# Fitting a helical minibinder to a bacterial DUF2132 domain

The site on this bacterial DUF2132 domain-containing protein posed a mixed chemical problem. A cluster of arginines lay beside exposed aromatic and proline rings, and a nearby loop offered bare backbone. A binder had to accommodate positive charge, cover nonpolar surface and pair with main-chain groups, all with one face.

Target sequence: MSGQANNPTHGVTLEMMLEQLQAHYGWDGLAARVDVRCFRNDPSIKSSLVFLRRTPWARAKVEALFIEMKSRPADTRPRLFGKKAG

Starting binder, 91 residues in five helices: SEEERRRREIEAALKEVFAELPQEQKELFRAAARGEPGAYERMERDPHMKELDRLMREAEEEVKRRGLSPLDAIELGIRVQREYLRRRRQQ

Modelled complex:
């Protein structure tokens, strides 16, 4: 428990990130957000990992998208309490 | 922010690492990025790409074991890529 207590983005492997991103956005959503064609052309977790492990900058974009996804659901969820008085 | 500055520096470093790849590997990478038939199998079988994949898998285990942040993981991957290139140049 040293350091950054229980951050959901810490210790998550590339495979775990990709699985969660694909489940959330789908392959089309991934392709729209990260410009790599393996997400459009016969995509799979396995083929994408092969590509991403060989292309660190594409991996970095996937990891950045993962951070955004984990932040956004918490930020966009309930508006009942923080809703404007209008 | 400081994290966005780190990301920009990381992206620049990754582009430089890609530019230094041997031409054969750049072409294989581009074929895979285009989704050309058989490109995935060629990348999977290429011994140099298999070595990079192995090193990156080891880095993923380190990410998990140490609880690294994604930015720290990207920086680790850059070090792995540089080591890979050093080995390629010695051939």

All structures and binding changes described here were computed, not observed in an experiment. Each step was compared with the working design, the best one up to that point.

## The target's loop and its neighboring helix

Step 1 changed proline 70 to isoleucine, which was predicted to leave binding about the same. At the start of the binder's fifth helix, Pro70 had rested against target Thr9 and Ile67. Isoleucine kept both, reached target Phe66 and made a main-chain hydrogen bond with Thr9. Binder Leu14, Met43 and Leu52 lost contacts around target Arg54 and Pro56, perhaps canceling the gain. Proline stayed.

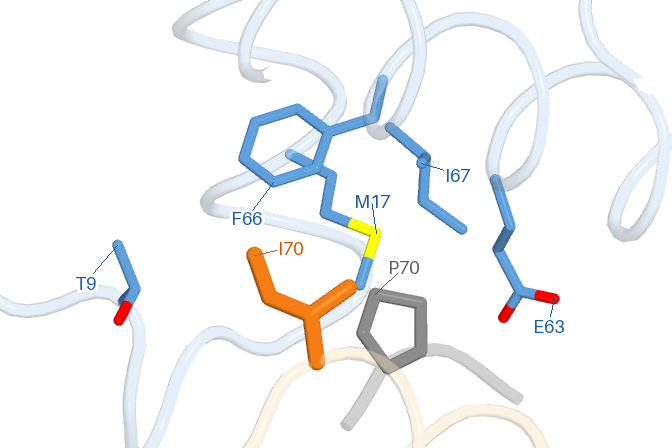
Proline 70 to isoleucine near target Thr9, Phe66 and Ile67, with the old side chain gray, the new one orange and target residues blue. These views use one predicted model apiece and draw its polar contacts as dashes; some don't hold up in repeat predictions, and the text doesn't count them.

Step 2 combined alanine 33 to glycine with isoleucine 74 to leucine, and predicted affinity went down. Leu74 added target Ala60 to its contact with Glu63, but Gly33, in the second helix, lost the main-chain hydrogen bond with target Arg37. Glycine's flexibility may have loosened that helix, although the replacements were not tested separately. Neither was kept.

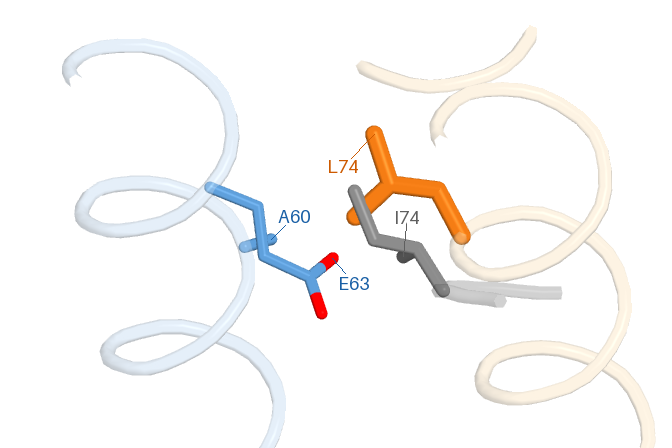
Isoleucine 74 to leucine beside target Ala60 and Glu63.

Step 3 paired lysine 64 to arginine with glycine 67 to leucine, and the short version was better predicted binding. Lys64 had leaned on target Thr13, whereas arginine only grazed it and Gly11. In the following binder loop, Leu67 gained a hydrogen bond from its backbone to target His10, while Ala32 lost touch with target Phe51. A better-seated loop was a plausible explanation, though neither replacement could be credited alone. Both entered the working design.

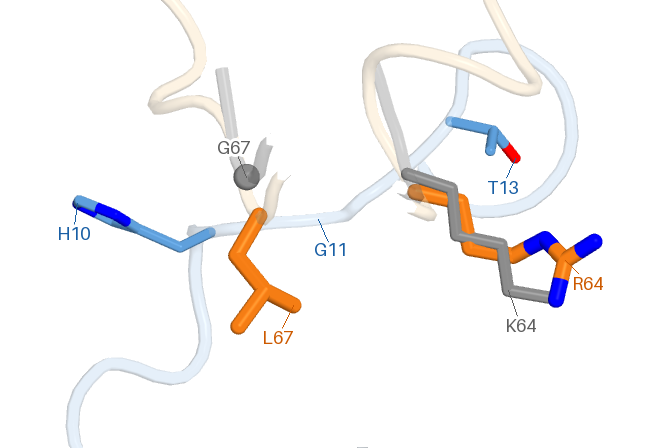
Glycine 67 to leucine and lysine 64 to arginine, with target His10, Gly11 and Thr13.

In step 4, the predicted effect of leucine 68 to valine was neutral. The main-chain hydrogen bond with target Gly11 survived, as suits an interaction that does not use the side chain, and binder Ala32 regained target Phe51. Leucine was retained.

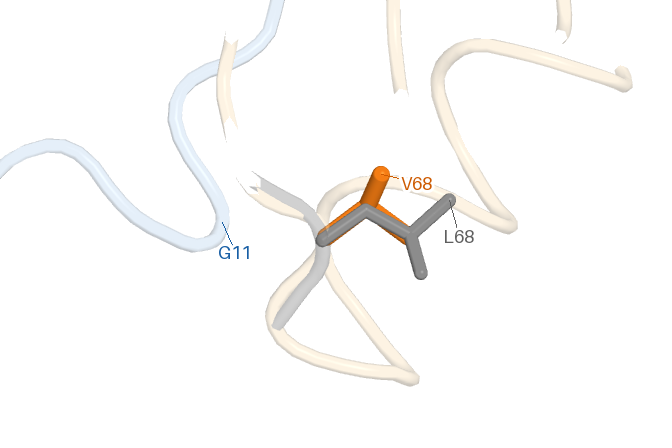
Leucine 68 to valine next to target Gly11.

## The arginine face

Step 5 changed glutamate 60 to serine, and according to the prediction the variant bound far worse than the working design. From the binder's fourth helix, Glu60 had lain against target Thr13 and Leu14 and formed a salt bridge with Arg53. With serine, which is short and uncharged, no reliable binding arrangement emerged. This single replacement suggested that the carboxylate was an anchor, and it was left in place.

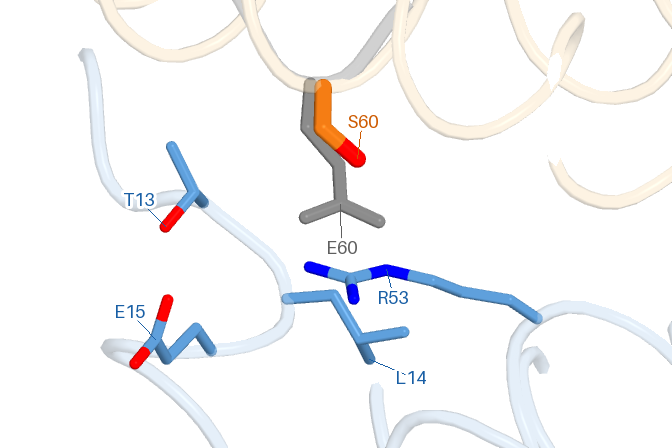
Glutamate 60 to serine, overlaid on the earlier pose, with target Thr13, Leu14 and Arg53.

Step 6 introduced aspartate 53 to lysine and arginine 57 to glycine, which together severely impaired predicted binding. Binder Asp53 had formed a salt bridge with target Arg54, while binder Arg57 sat against the like-charged target Arg53. The variant could not be placed with confidence and was dropped. Any relief from removing Arg57 was presumably outweighed by a lysine facing the arginines, a glycine weakening the helix, or both.

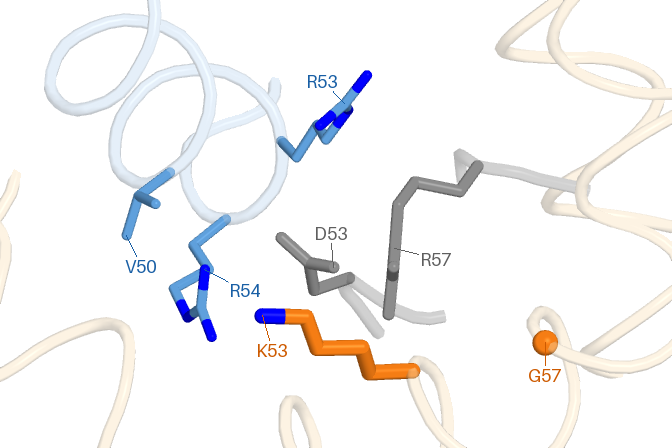
Aspartate 53 to lysine and arginine 57 to glycine, overlaid on the earlier pose near target Arg53 and Arg54.

With glutamate 44 to arginine, lysine 50 to glutamine and valine 63 to leucine in step 7, predicted affinity fell sharply. Binder Glu44 and Lys50 had only brushed target Arg54, and Val63 had fitted against target Gly11. Added positive charge near the arginine or crowding at the loop could have been responsible, but the model gave no dependable complex to inspect. All three were discarded.

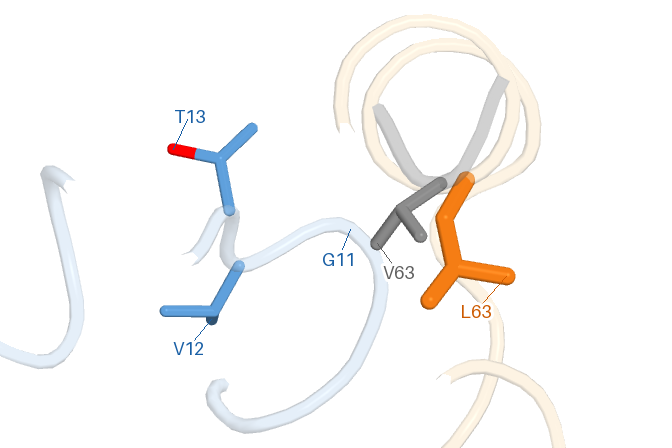
Valine 63 to leucine, overlaid on the earlier pose, with target Gly11, Val12 and Thr13.

Step 8 made phenylalanine 29 to valine and aspartate 53 to alanine, and predicted binding was much weaker. Binder Phe29 had covered target Arg54 and Trp57, so the pair removed both an aromatic ring and an acid from around Arg54. That double loss may explain why the binder found no convincing position. The working design stood.

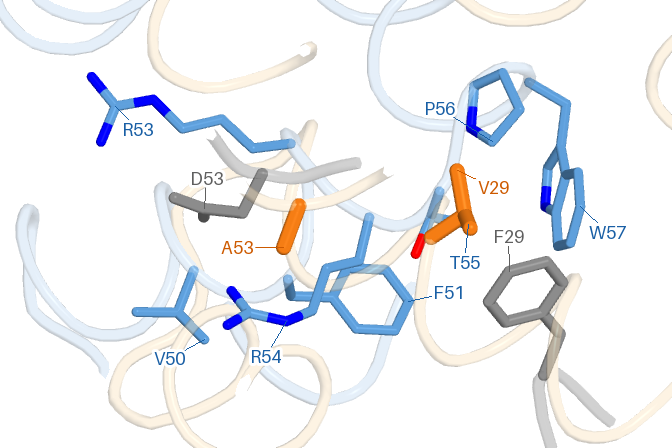
Phenylalanine 29 to valine and aspartate 53 to alanine, overlaid on the earlier pose around target Arg54 and Trp57.

In step 9, the computed effect of methionine 43 to glutamine, glutamate 44 to leucine and aspartate 53 to phenylalanine was strongly detrimental. Met43, in the binder's third helix, had lain across target Phe51 and Arg54 and hydrogen-bonded to the latter through its backbone. The variant made that side chain polar and removed two acids near Arg54, probably a poor match on both fronts. Its placement was uncertain, and it was set aside.

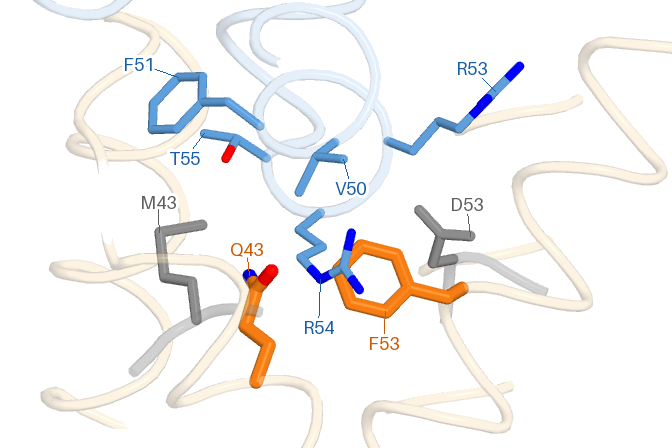
Aspartate 53 to phenylalanine and methionine 43 to glutamine, overlaid on the earlier pose near target Phe51 and Arg54.

## The rim and the nonpolar contacts

Step 10 brought arginine 34 to tyrosine, serine 69 to histidine and glycine 77 to serine, a variant predicted to bind worse than the working design. Positions 34 and 77 remained marginal to target Arg37 and Arg59, and His69 met target His10 as serine had. Binder Leu67 lost its bond to His10, but Ala33 gained a main-chain bond with Arg37 and Glu60 a salt bridge with Arg59. These contacts did not clearly explain the decline, and nothing was kept.

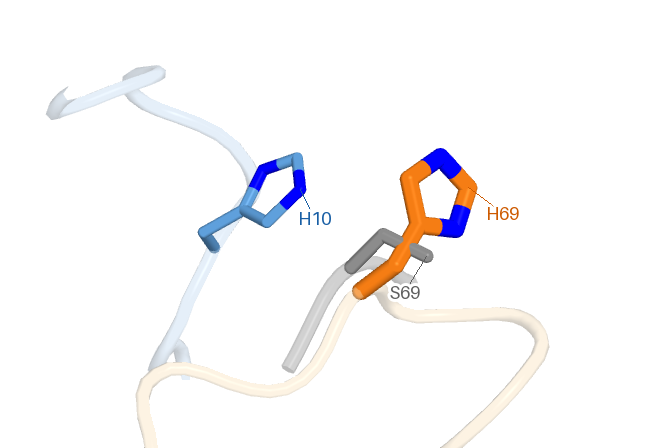
Serine 69 to histidine beside target His10.

When step 11 introduced leucine 14 to methionine, leucine 52 to tryptophan and aspartate 53 to tyrosine, modelled binding was badly impaired. Binder Leu14 had touched target Pro56 and Ala60, and Leu52 had flanked target Arg54. Two large rings may have crowded that arginine just as it lost its acidic partner. No trustworthy pose resulted, and the variant was abandoned.

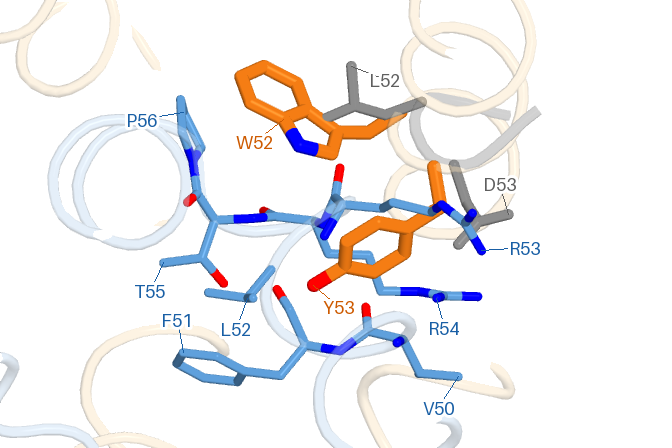
Aspartate 53 to tyrosine and leucine 52 to tryptophan, overlaid on the earlier pose near target Arg53, Arg54 and Pro56.

Step 12 combined arginine 57 to methionine, leucine 68 to isoleucine and leucine 71 to phenylalanine, and predicted affinity dropped steeply. Methionine removed a like charge beside target Arg53, and position 68 had already tolerated the similarly branched valine. That cast some suspicion on the larger ring at 71, where leucine had met target Ile67, but without a credible complex the cause stayed open. None was carried forward.

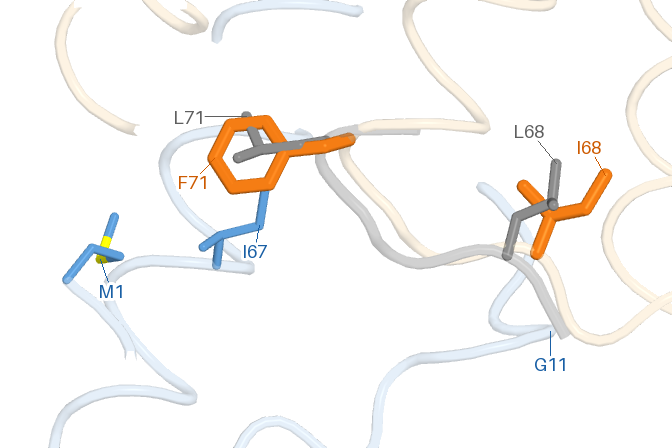
Leucine 68 to isoleucine and leucine 71 to phenylalanine, with target Gly11 and Ile67.

For step 13, methionine 43 to leucine with serine 69 to glutamate, the verdict was worse predicted binding. Leu43 held target Phe51 but lost both its packing and its backbone bond with Arg54, suggesting that methionine's reach mattered. Glu69 still touched target His10. Elsewhere in the binder, Leu52 gained target Pro56, while Phe29 left Arg54 and Leu67 lost its bond to His10. The pair was rejected.

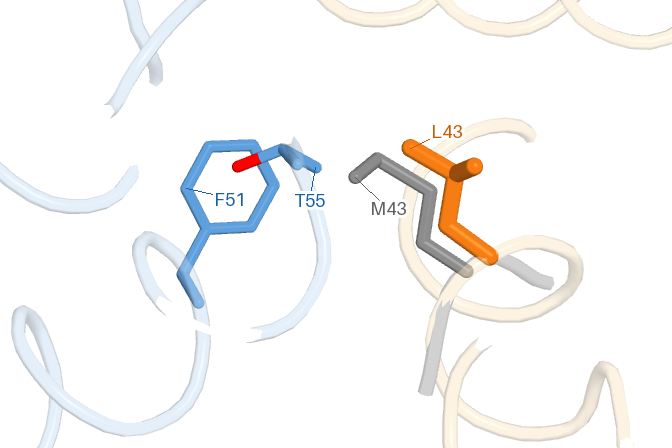
Methionine 43 to leucine near target Phe51 and Thr55, with the old binder overlaid on the new pose.

In step 14, the predicted effect of leucine 68 to lysine, isoleucine 74 to tyrosine and glutamine 81 to leucine was heavily unfavorable. The binder shifted on the target. Lys68 lost the main-chain bond with target Gly11, Tyr74 moved from target Glu63 to Ala60, Lys61 and Ala64, and binder Leu14 came away from target Pro56 and Ala60. New contacts, including Leu81 on target Trp57, apparently could not compensate. The working design was unchanged.

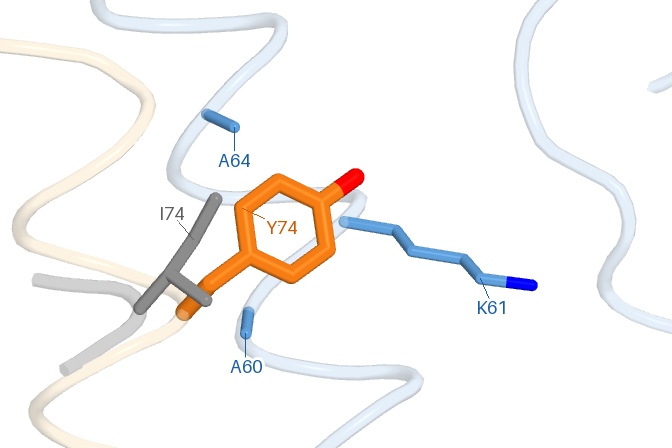
Isoleucine 74 to tyrosine with target Ala60, Lys61 and Ala64, the old binder overlaid on the new pose.

Step 15 paired phenylalanine 29 to valine with proline 70 to glutamate, and the prediction put the variant far below the working design. Valine again removed the ring over target Arg54 and Trp57, while glutamate brought charge to the largely nonpolar patch of target Thr9, Phe66 and Ile67. Either could have accounted for the lack of a well-defined complex, and neither was kept.

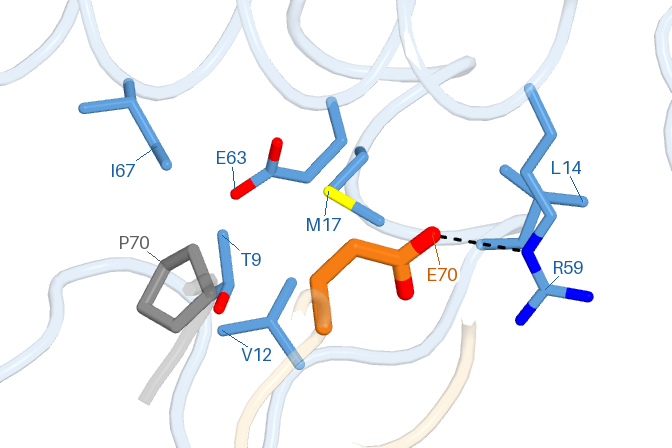
Proline 70 to glutamate among target Thr9, Met17, Glu63 and Ile67.

## Around the target's Pro56 and Arg59

Introduced alone in step 16, glutamine 81 to histidine improved predicted binding. Both side chains, in the binder's fifth helix, lay against target Pro56. A flat imidazole may have suited the proline ring better than a flexible amide, though no new contact accounted for the gain. Binder Leu67 even lost its bond to target His10, so that bond appeared dispensable. His81 joined the working design.

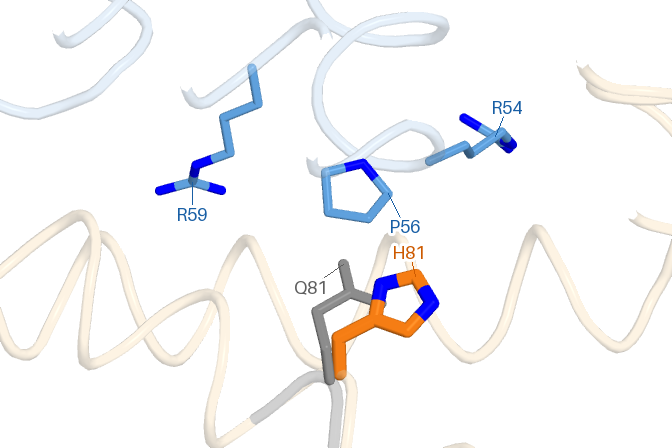
Glutamine 81 to histidine with target Arg54, Pro56 and Arg59.

Step 17 made glutamate 60 to tyrosine, leucine 67 to glycine and proline 70 to lysine, and computed affinity fell a long way. Glu60 by then bridged both target Arg53 and Arg59, and Pro70 nestled against target Thr9, Met17, Phe66 and Ile67. Losing the acid echoed step 5, although a charge in the nonpolar patch or a looser binder loop could also have contributed. The variant had no reliable pose and was dropped.

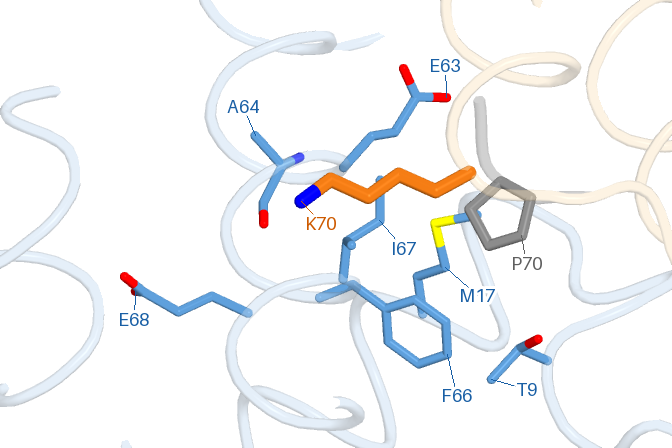
Proline 70 to lysine, overlaid on the earlier pose, with target Thr9, Met17, Phe66 and Ile67.

Step 18 combined phenylalanine 29 to glutamine, lysine 50 to alanine and glutamate 60 to aspartate, with better predicted binding as the result. Gln29 gave up target Trp57 but kept Thr55 and hydrogen-bonded to the backbone of Arg54, which a valine side chain could not do. Asp60 let go of target Arg53, kept the Arg59 salt bridge and hydrogen-bonded to the backbone of target Leu14. Ala50 remained peripheral but removed a positive charge near Arg54.

Elsewhere, binder Phe18, Ala32 and Ala33 gained contacts with target Pro56, Phe51 and Arg37, respectively, while binder Leu14 and Tyr40 lost some. The benefit could not be assigned to one replacement, and all three were kept.

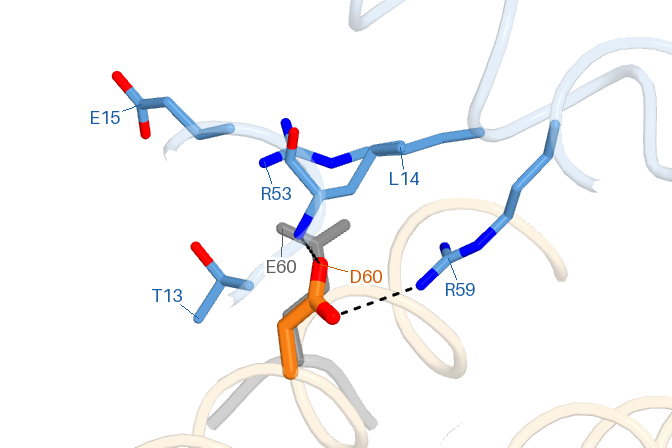
Glutamate 60 to aspartate with target Thr13, Leu14, Arg53 and Arg59.

## The interface as a whole

The design from step 18 was the best overall, with a confidently modelled interface and far better predicted binding than the start. It carried Gln29, Ala50, Asp60, Arg64, Leu67 and His81.

Final sequence: SEEERRRREIEAALKEVFAELPQEQKELQRAAARGEPGAYERMERDPHMAELDRLMREADEEVRRRLLSPLDAIELGIRVHREYLRRRRQQ

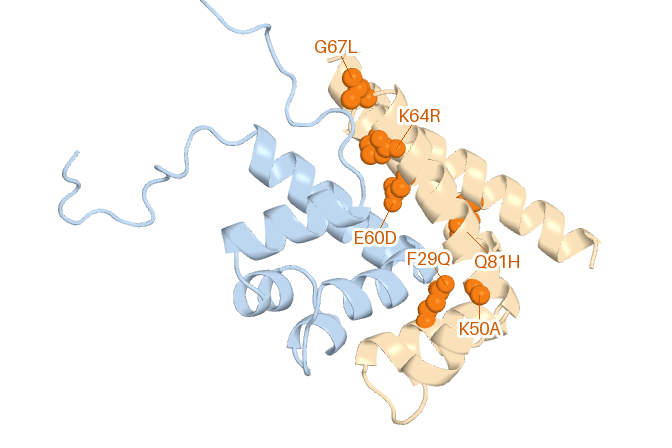
The final complex, target pale blue and binder pale orange, with side chains that differ from the start as orange spheres.

The predictions favored acids facing the target's arginines. The clearest case was binder position 60, where glutamate or aspartate served and serine alone was enough to lose the pose. Asp53 against target Arg54 also looked important, though it was only ever replaced alongside other residues.

Around those charges, the favored binder kept Met43 across target Phe51 and Arg54, Phe18 on target Pro56 and Trp57, and an uncharged residue, proline or isoleucine, at 70. Histidine at 81 was the only improvement isolated to one replacement. Hydrogen bonds involving the target's backbone completed the interface, from the side chains of Gln29 and Asp60 and the main chain at binder positions 33 and 68.

The predictions argued most firmly against removing the acid at 60. More tentatively, because the evidence came from combined replacements, they disfavored losing Asp53, putting charge at 70 or valine at 29, placing glycine in the contacting helices, and forcing large aromatics into positions 52, 71 or 74.